# How mutations in a nanobody played out against a glycine cleavage H protein

The target is the glycine cleavage system H protein from Rhodospirillum rubrum (possibly one domain of it), which carries reaction intermediates between the enzymes that break down glycine. The binder is a nanobody of 113 residues. Every structure here, and every gain, loss or tie in binding, is a computed estimate, not a measurement.

Target sequence: MSKLYFTEDHEWVSVDDDGIGTIGITDYAQKQLGDVVFVELPEIGREIERGGDAAVVESVKAASEVYSPVSGEVVEANDSLPEAPGQVNTDALGDGWFFKVRLSEPAELDELMDQEAYDAFVGELD

Starting nanobody: DVQLVESGGGLVQPGGSLRLSCAASESIVSRYSMAWYRQGPGEQRELVAVIYRNGRLRYADSVKGRFTISRDNAKNMVYLLMSNLRPEDTAVYYCNRNIYDPWGQGTQVTVSS

This is the structural model for those sequences.
Amino acid sequence: MSKLYFTEDHEWVSVDDDGIGTIGITDYAQKQLGDVVFVELPEIGREIERGGDAAVVESVKAASEVYSPVSGEVVEANDSLPEAPGQVNTDALGDGWFFKVRLSEPAELDELMDQEAYDAFVGELD
Amino acid sequence: DVQLVESGGGLVQPGGSLRLSCAASESIVSRYSMAWYRQGPGEQRELVAVIYRNGRLRYADSVKGRFTISRDNAKNMVYLLMSNLRPEDTAVYYCNRNIYDPWGQGTQVTVSS
């Protein structure tokens, strides 16, 4: 089971043994967005930097950018999301994943929140 | 903490115009997508307009053709130009970078004959 890391912008990343990170938005974020109706995913092969814009998620009520938690090359995008964006709502941490990155700077994970820290962070929000 | 302060609301007759302003406490307007939302009495907050980081624009169907979102990166400001206002546009208007961030006080727009 891969360890989850979180950002203050409510992105998650799960890194496997090969240094590939799967990225999505948290259950808190999908609840705040409401019913997701549109997703724009990054192109495969694109180099992204930690904190850079990577994807767009839109709901009936809101729009948000998804920033990358880590630096690296996009190696996969979830092609099912443009066809079924509601997967973000129903399975945010699973089938609702957005894209995968081959990490170029694994040490960046040390600057992200673990689950306990993220839960505390969310608990302080209004 | 980034602070966003809305202003420019007021009482206006149907068919009138207003320009709302959103002042950011930090240089964030050029680095993030910015949006306007509104909440009428007893209603849920709804999206009005978005200006994405890459310049792409989105409008709610109810305001398309009447409202224009814009930004001034040098002044760290986002604007909402509202024209041909209708009574149903009456609401408190808010700007925000993300719906996850705390909301400001907003600015009241009242359209009344």
């Amino acid at each position: 089971m891969s360890k989850l890391y979180f950002t203050e912008d409510h992105e998650w990343v799960s890194v496997d043994d090969d240094g590939i990170g799967t990225i999505g938005i948290t259950d808190y974020a999908q609840k705040q967005l409401g019913d997701v109706v549109f997703v724009e995913l990054p192109e495969i092969g694109r180099e992204i930097e930690r904190g850079g814009d990577a994807a767009v998620v839109e709901s009936v009520k809101a729009a948000s950018e998804v920033y990358s938690p880590v630096s690296g090359e996009v190696v996969e995008a979830n092609d099912s999301l443009p066809e079924a964006p509601g997967q973000v709502n129903t399975d945010a941490l699973g089938d609702g994943w957005f894209f995968k990155v081959r990490l170029s700077e694994p040490a960046e994970l040390d600057e992200l929140m673990d689950q306990e820290a993220y839960d505390a962070f969310v608990g302080e929000l209004d | 903490d980034v602070q966003l302060v809305e202003s420019g609301g007021g009482l206006v007759q149907p068919g009138g115009s207003l320009r709302l302003s959103c002042a950011a406490s930090e240089s964030i307007v050029s680095r993030y997508s910015m949006a306007w939302y509104r909440q009428g009495p007893g209603e849920q907050r709804e999206l009005v307009a978005v200006i994405y980081r890459n310049g792409r624009l989105r409008y709610a169907d109810s305001v398309k053709g009447r409202f224009t979102i814009s930004r001034d990166n040098a002044k760290n400001m986002v604007y909402l130009l509202m024209s041909n206002l209708r009574p149903e546009d009456t609401a408190v208007y808010y700007c925000n970078r993300n719906i996850y961030d705390p909301w400001g006080q907003g600015t009241q727009v009242t359209v009344s004959s």

Numbering simply runs along each chain, so the nanobody positions are not in a standard antibody scheme.

In the starting model, the nanobody's CDR3 covered a mostly uncharged patch. Its Ile99 sat against the target's Gln32, Leu33 and Ala62, and its Tyr100 against His10, Ala29 and Gln32. Around that patch the target is rich in acid, and the nanobody met it with arginines: Arg53 paired with the target's Asp53, Arg56 and Arg58 with Glu58, and Arg97 with Asp9. CDR1 and the rest of CDR2 lay over the target strands around Val56, Ala63 and Glu65.

Each mutant below was built on the best design so far and compared with it.

## Leucine in place of Tyr32, lysine in place of Arg53

With these two mutations, the nanobody was predicted to bind the target about as strongly as the start, which stayed the best design so far. In CDR1, Tyr32 had rested on the target's Tyr67, while Leu32 only grazed it. In CDR2, Lys53 kept both the packing and the salt bridge that Arg53 had made with the target's Asp53. Lysine carries the same positive charge, which probably explains why that contact survived.

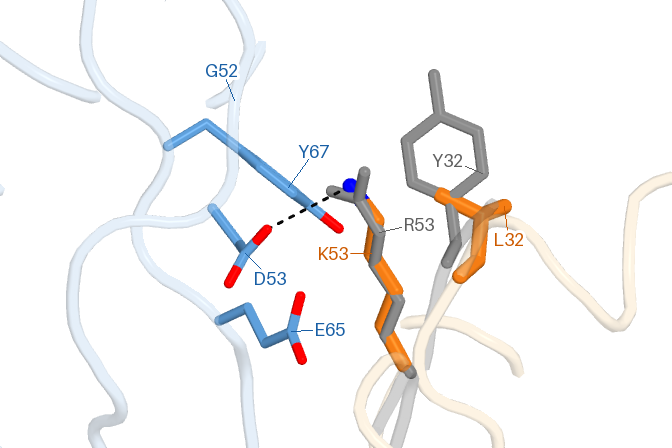
Leucine at 32 and lysine at 53 of the nanobody, near the target's Gly52, Asp53, Glu65 and Tyr67; the old side chains are gray, the new ones orange and the target's residues blue. In every panel, a dashed line is a polar contact in that particular model; only those that persist from model to model count as bonds in the text.

## Lysine in place of Tyr32, tryptophan in place of Tyr52

The modelled grip of this double mutant was about as tight as before, so neither mutation was kept. Lys32 still lay against the target's Tyr67. Tyr52, in CDR2, had packed on Val56 and Ala63 and hydrogen-bonded to Glu58. Trp52 lost that hydrogen bond but spread over Val56, Ala63, Ser64 and Glu65. The likely reading is a trade, with the larger aromatic surface making up for the lost polar contact.

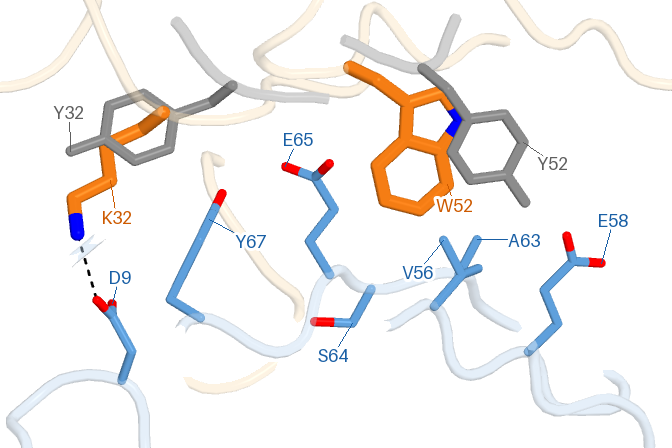
Lysine at 32 and tryptophan at 52 of the nanobody, with the target's Asp9, Val56, Glu58, Ala63, Ser64, Glu65 and Tyr67.

## Serine in place of Asn54

Think of this one as a neutral mutation for predicted binding; the best design so far stayed as it was. Asn54, in CDR2, had no lasting contact with the target, and Ser54 did little more than brush the target's Asp53. Swapping one small polar side chain for another where little was being touched would be expected to change little.

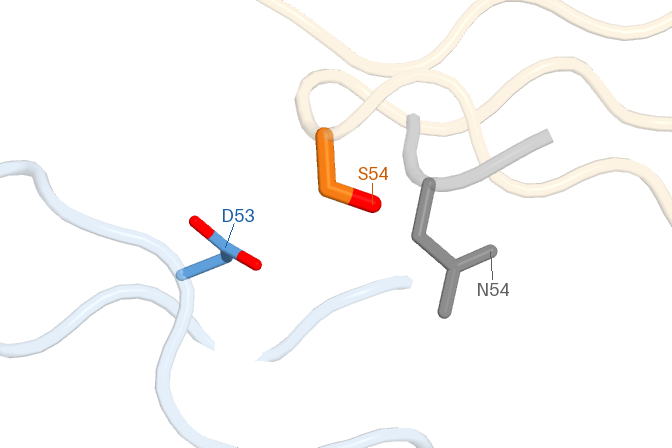
Serine at 54 of the nanobody, beside the target's Asp53.

## Tryptophan in place of Arg56, glutamine in place of Ile99

It seems from the modelling that this double mutant bound less strongly than the best design so far, and it was dropped. Arg56 had formed a salt bridge with the target's Glu58, and Ile99 had packed on Gln32, Leu33 and Ala62. Neither new side chain could be placed reliably, so its contacts can't be described. The mutant gave up a positive charge facing an acid and a greasy side chain facing Leu33, and either loss could have hurt.

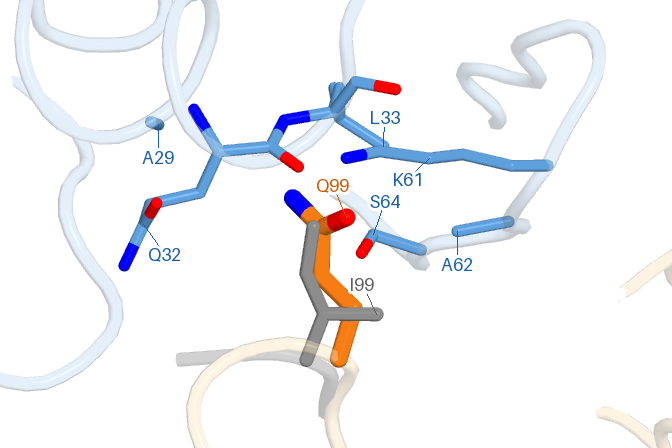
Tryptophan at 56 and glutamine at 99 of the nanobody, with the target's Ala29, Gln32, Leu33, Lys61, Ala62 and Ser64 around position 99.

## Valine in place of Ile99

A nanobody with this mutation was predicted to bind the target about as strongly, and isoleucine stayed. Val99 kept the packing on the target's Leu33 and Ala62 but let go of Gln32. Elsewhere, Tyr52 gained packing on Glu65, and the Arg53 side chain gained a hydrogen bond to the backbone of Gly51. Valine is slightly smaller but just as water-shy, which probably let it do nearly the same job.

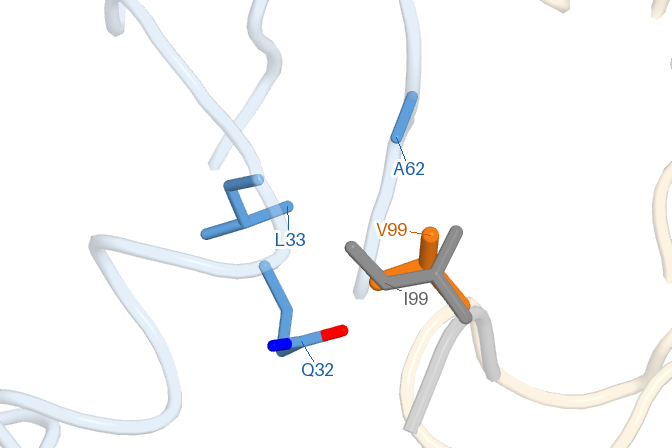
Valine at 99 of the nanobody, facing the target's Gln32, Leu33 and Ala62.

## Tyrosine in place of Arg58

The computed grip of this mutant was looser than before, so Arg58 stayed. That CDR2 arginine had packed on the target's Glu58, formed a salt bridge with it, and hydrogen-bonded to the backbone of Ser59. The model gave no trustworthy position for Tyr58. Tyrosine has no positive charge to offer Glu58, which is a plausible reason for the drop.

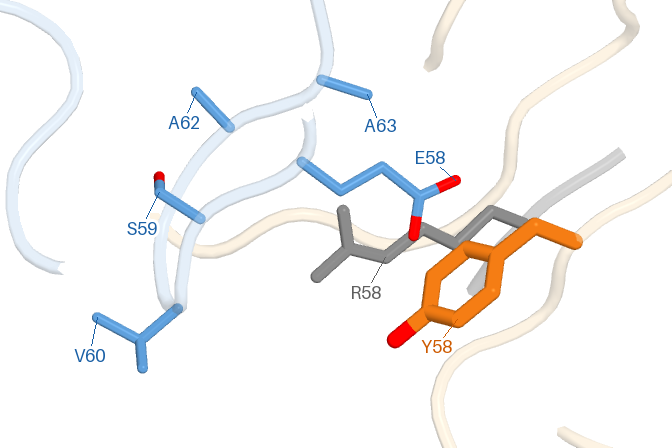
Tyrosine at 58 of the nanobody, near the target's Glu58, Ser59, Val60, Ala62 and Ala63.

## Arginine in place of Asn98, serine in place of Ile99

Think of this pair as a predicted downgrade to binding; the best design so far was unchanged. In CDR3, Asn98 had hydrogen-bonded to the target's Ser64, next to Ile99 on its patch of Gln32, Leu33 and Ala62. The new side chains had no dependable placement. Losing the greasy side chain at 99 may have contributed, but this mutant can't separate that from the effect of Arg98.

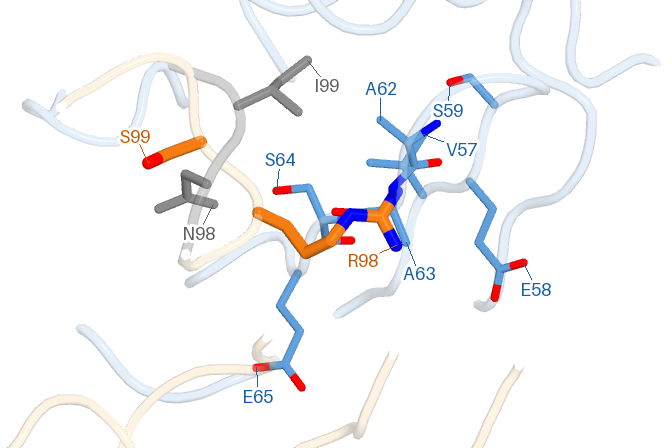
Arginine at 98 and serine at 99, with the mutant laid onto the earlier design's pose, near the target's Val57, Glu58, Ser59, Ala62, Ala63, Ser64 and Glu65.

## Serine in place of Ile99, arginine in place of Tyr100

This double mutant, too, seems to have bound less strongly than the best design so far, according to the model, and was not carried forward. Tyr100 had packed on the target's His10, Ala29 and Gln32, beside Ile99. Again, neither replacement settled into a position that could be trusted. Two neighboring side chains that had packed on the target were replaced by polar ones, a likely cost, though its split between them is unknown.

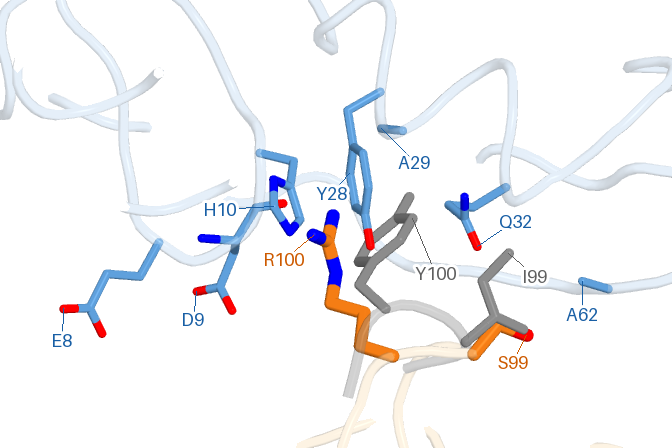
Serine at 99 and arginine at 100, with the mutant laid onto the earlier design's pose, near the target's Glu8, Asp9, His10, Tyr28, Ala29, Gln32 and Ala62.

## Serine in place of Tyr52, phenylalanine in place of Tyr100

With both mutations in place, the nanobody was predicted to bind more strongly, and it became the best design so far. Phe100 kept all of Tyr100's packing, on the target's His10, Ala29 and Gln32. Ser52 kept the hydrogen bond to Glu58 but lost the packing on Val56 and Ala63. Nearby, Arg31 gained a salt bridge with Asp53, and Tyr32 moved from Tyr67 to Asp53 and Glu65, while Ser33 lost a hydrogen bond to Glu65 and Arg53 its packing on Asp53. With such mixed changes, the contacts don't show which mutation helped.

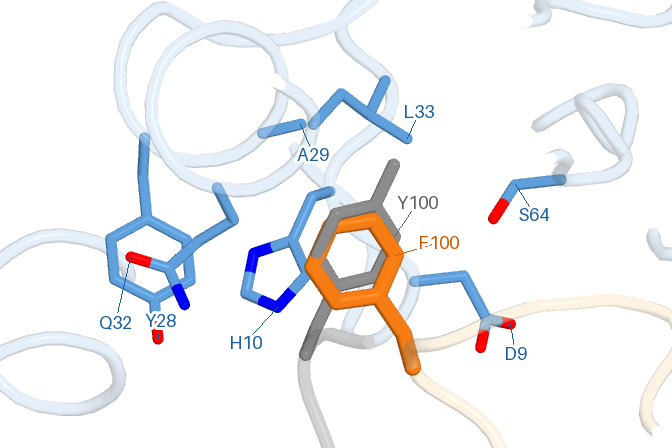
Phenylalanine at 100 of the nanobody, with the target's Asp9, His10, Tyr28, Ala29, Gln32, Leu33 and Ser64.

## Asparagine in place of Ser33

The modelled grip of this mutant was neither clearly tighter nor looser, so Ser33 stayed. In the best design so far, this CDR1 residue packed on the target's Val56, and its backbone hydrogen-bonded to Glu65. Asn33 did both as well, though Ser52 lost its hydrogen bond to Glu58. Another polar side chain appears to have added nothing new against Val56.

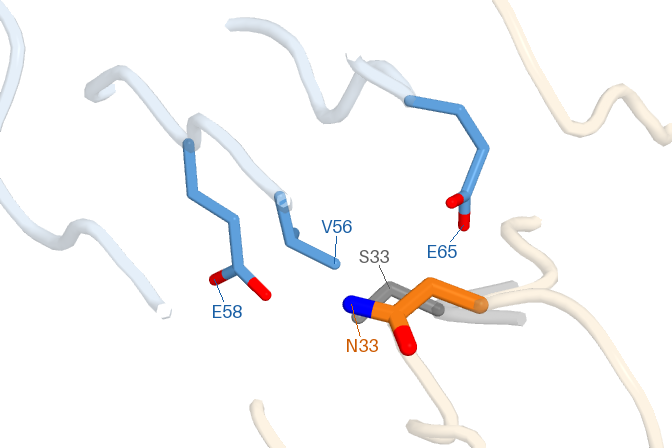
Asparagine at 33 of the nanobody, near the target's Val56, Glu58 and Glu65.

## Leucine in place of Ser33

Think of this mutation as a predicted upgrade to binding; it was kept and gave the new best design so far. Leu33 packed on the target's Val56, Ala63 and Glu65, where Ser33 had reached only Val56, and the backbone hydrogen bond to Glu65 remained. This came despite the loss of hydrogen bonds from Ser52 to Glu58 and from Asn98 to Ser64. The likely reason is the greater greasy surface against Val56 and Ala63.

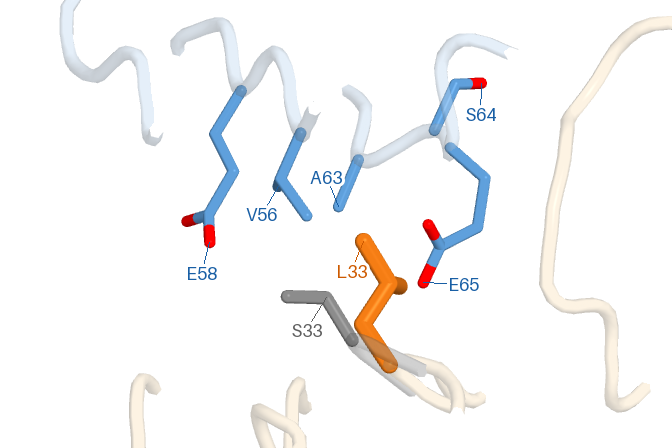
Leucine at 33 of the nanobody, with the target's Val56, Glu58, Ala63, Ser64 and Glu65.

## Tryptophan in place of Tyr32, lysine in place of Arg97

It seems from the computed result that this mutant bound about as strongly as the best design so far, which was left alone. Trp32 gained a hydrogen bond to the target's Asp53 and still packed on Asp53 and Glu65, but left Tyr67. Lys97 kept its backbone hydrogen bond with Glu65 and its bond to Tyr67, losing only the packing on Tyr67. Most contacts survived in some form, which fits the tie.

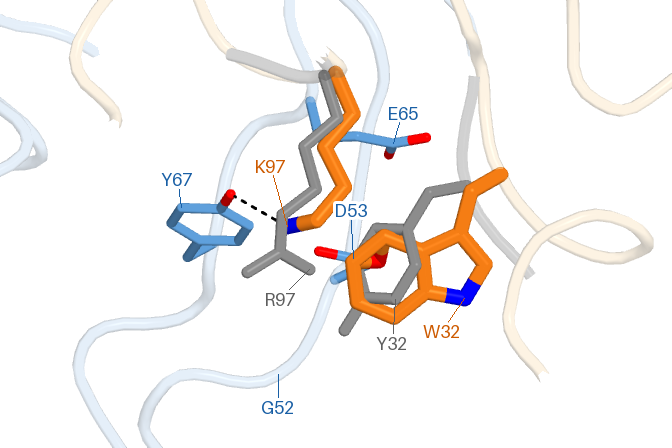
Tryptophan at 32 and lysine at 97 of the nanobody, with the target's Gly52, Asp53, Glu65 and Tyr67.

## Leucine in place of Asn98

A nanobody with this mutation was predicted to bind far less strongly, so Asn98 stayed. Asn98 had packed on the target's Ser64 and Tyr67, and its side chain had hydrogen-bonded to the backbone of Glu65. No believable position emerged for Leu98. Leucine's side chain cannot form that hydrogen bond, which probably accounts for part of the large loss.

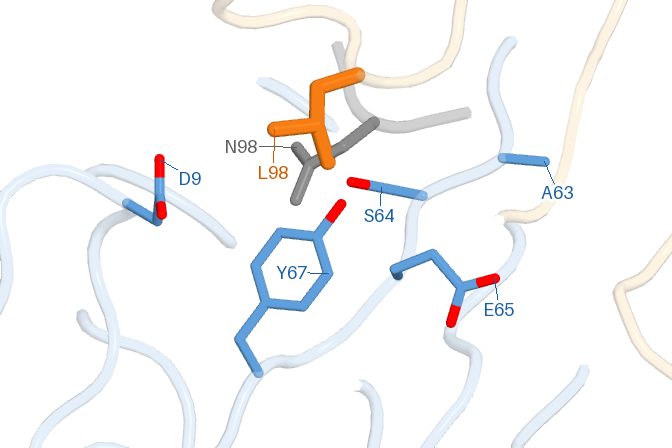
Leucine at 98 of the nanobody, near the target's Asp9, Ala63, Ser64, Glu65 and Tyr67.

## Serine in place of Asn54, glutamic acid in place of Asp101

The predicted grip of this double mutant was tighter than before, and both mutations were carried forward. Ser54 now hydrogen-bonded to the target's Glu40 through both backbone and side chain, where Asn54 had made no lasting contact. Glu101 kept Asp101's hydrogen bond to Tyr67 and added packing there, though it still sat near the like-charged Asp9. Ser52 and the backbone of Arg53 also gained hydrogen bonds to Glu40. Those new polar contacts may explain the gain, but the two mutations were not separated.

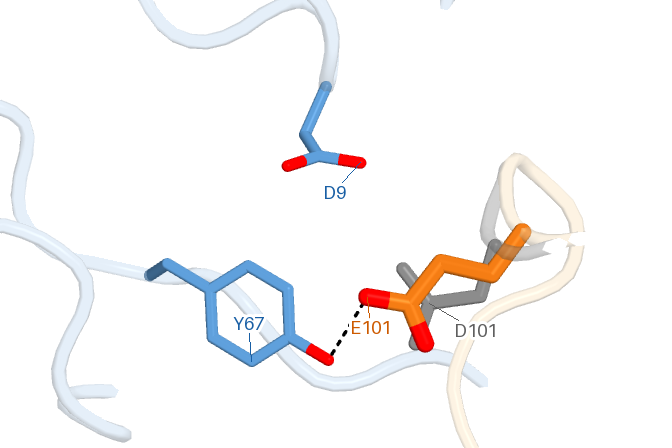
Glutamic acid at 101 of the nanobody, with the target's Asp9 and Tyr67.

## Leucine in place of Ala35

Think of this mutation as a large predicted downgrade; Ala35 was kept. Both Ala35 and Leu35 made only slight contact with the target's Ala63, so the change showed up elsewhere. Tyr37 lost its hydrogen bond to the backbone of Ala63, and Ser52 and the Arg53 backbone lost theirs to Glu40, although a few other contacts appeared. The bulkier leucine may have disturbed its neighbors.

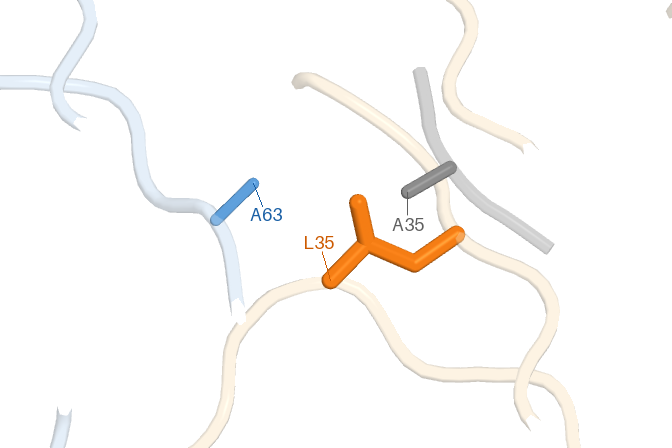
Leucine at 35 of the nanobody, beside the target's Ala63.

## Serine in place of Ile99

On its own in the best design so far, this mutation seems, by the model's estimate, to have made binding far weaker, and it was rejected. Ile99 had packed on the target's Leu33 and Ala62. Ser99 kept only Ala62, and its side chain hydrogen-bonded to Ser64. New salt bridges from Arg53 to Asp53 and Arg56 to Glu40 did not rescue it. The lost greasy contact with Leu33 is the likeliest reason.

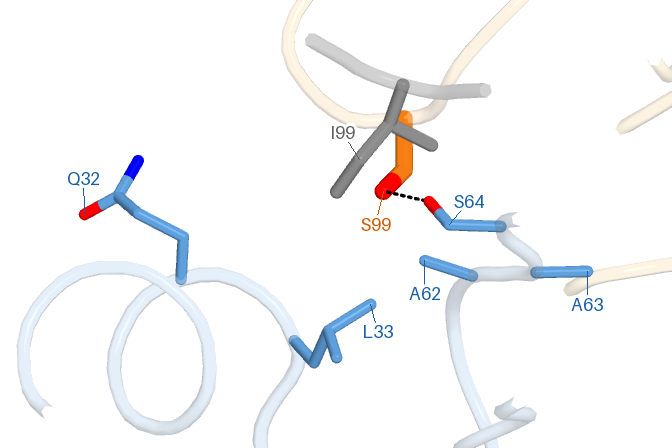
Serine at 99 of the nanobody, near the target's Gln32, Leu33, Ala62, Ala63 and Ser64.

## Aspartic acid in place of Ser52, glutamine in place of Arg53

This double mutant was predicted to bind less strongly than the best design so far, and neither mutation was kept. Ser52 had hydrogen-bonded to the target's Glu40; Asp52 instead sat near Glu40 and Glu58, all negatively charged. Gln53 kept packing on Val56 but lost Arg53's salt bridge with Glu65 and its backbone hydrogen bond to Glu40. Adding a negative charge and removing a positive one beside so much acid probably hurt, though the shares are unknown.

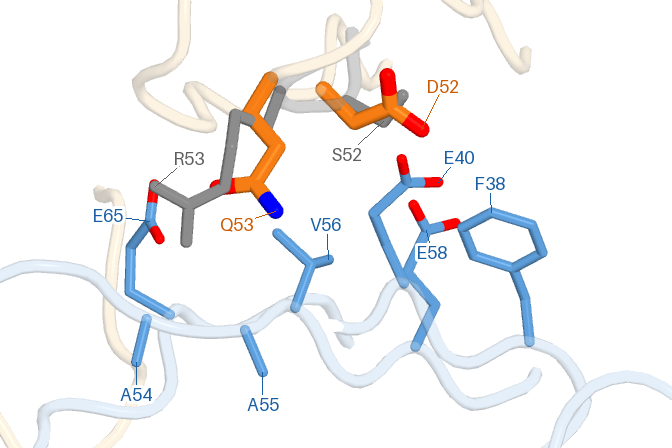
Aspartic acid at 52 and glutamine at 53 of the nanobody, with the target's Phe38, Glu40, Ala54, Ala55, Val56, Glu58 and Glu65.

## The overall best design

The best design overall carried Leu33, Ser52, Ser54, Phe100 and Glu101, and was predicted to bind far more strongly than the start.

Final nanobody: DVQLVESGGGLVQPGGSLRLSCAASESIVSRYLMAWYRQGPGEQRELVAVISRSGRLRYADSVKGRFTISRDNAKNMVYLLMSNLRPEDTAVYYCNRNIFEPWGQGTQVTVSS

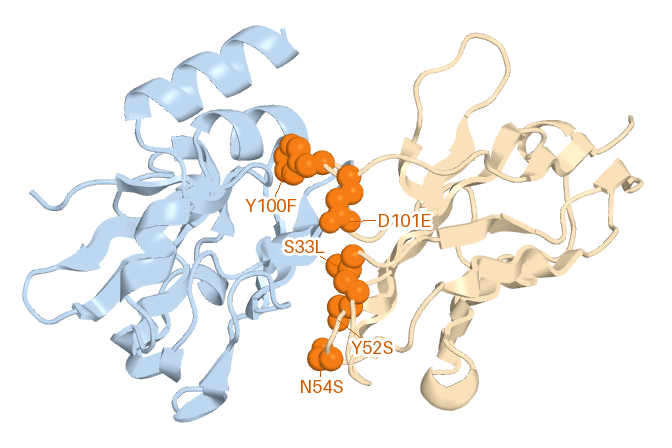
The whole final complex, with the target in pale blue, the nanobody in pale orange, and the side chains that differ from the start as orange spheres.

## What this target wants from a binder

The predictions favor a greasy side chain at nanobody position 99, against the target's Leu33 and Ala62. Isoleucine and valine came out about even, while serine alone was far worse. Position 100 appears to suit a flat aromatic over His10, Ala29 and Gln32, though phenylalanine was only tested alongside Ser52. At position 33, leucine is favored over serine or asparagine, against Val56 and Ala63.

Around that core, the target's acids call for positive charge. Arg58 facing Glu58 has the clearest support, since tyrosine alone was worse there. Arg53 and Arg56 look useful too, but their losses came in double mutants. Lysine seemed acceptable at 53 and 97, again only in pairs. Asn98 is best kept: leucine was far worse. Small polar residues at 52 and 54 suit the stretch near Glu40, with the caveat that serine at 54 was neutral alone in the starting design.

Position 32 tolerated leucine, lysine and tryptophan, each tested with a second mutation, so it looks like a poor place to seek large gains. The predictions advise against bulk at position 35, polar replacements for Ile99, and added negative charge near Glu40 and Glu58.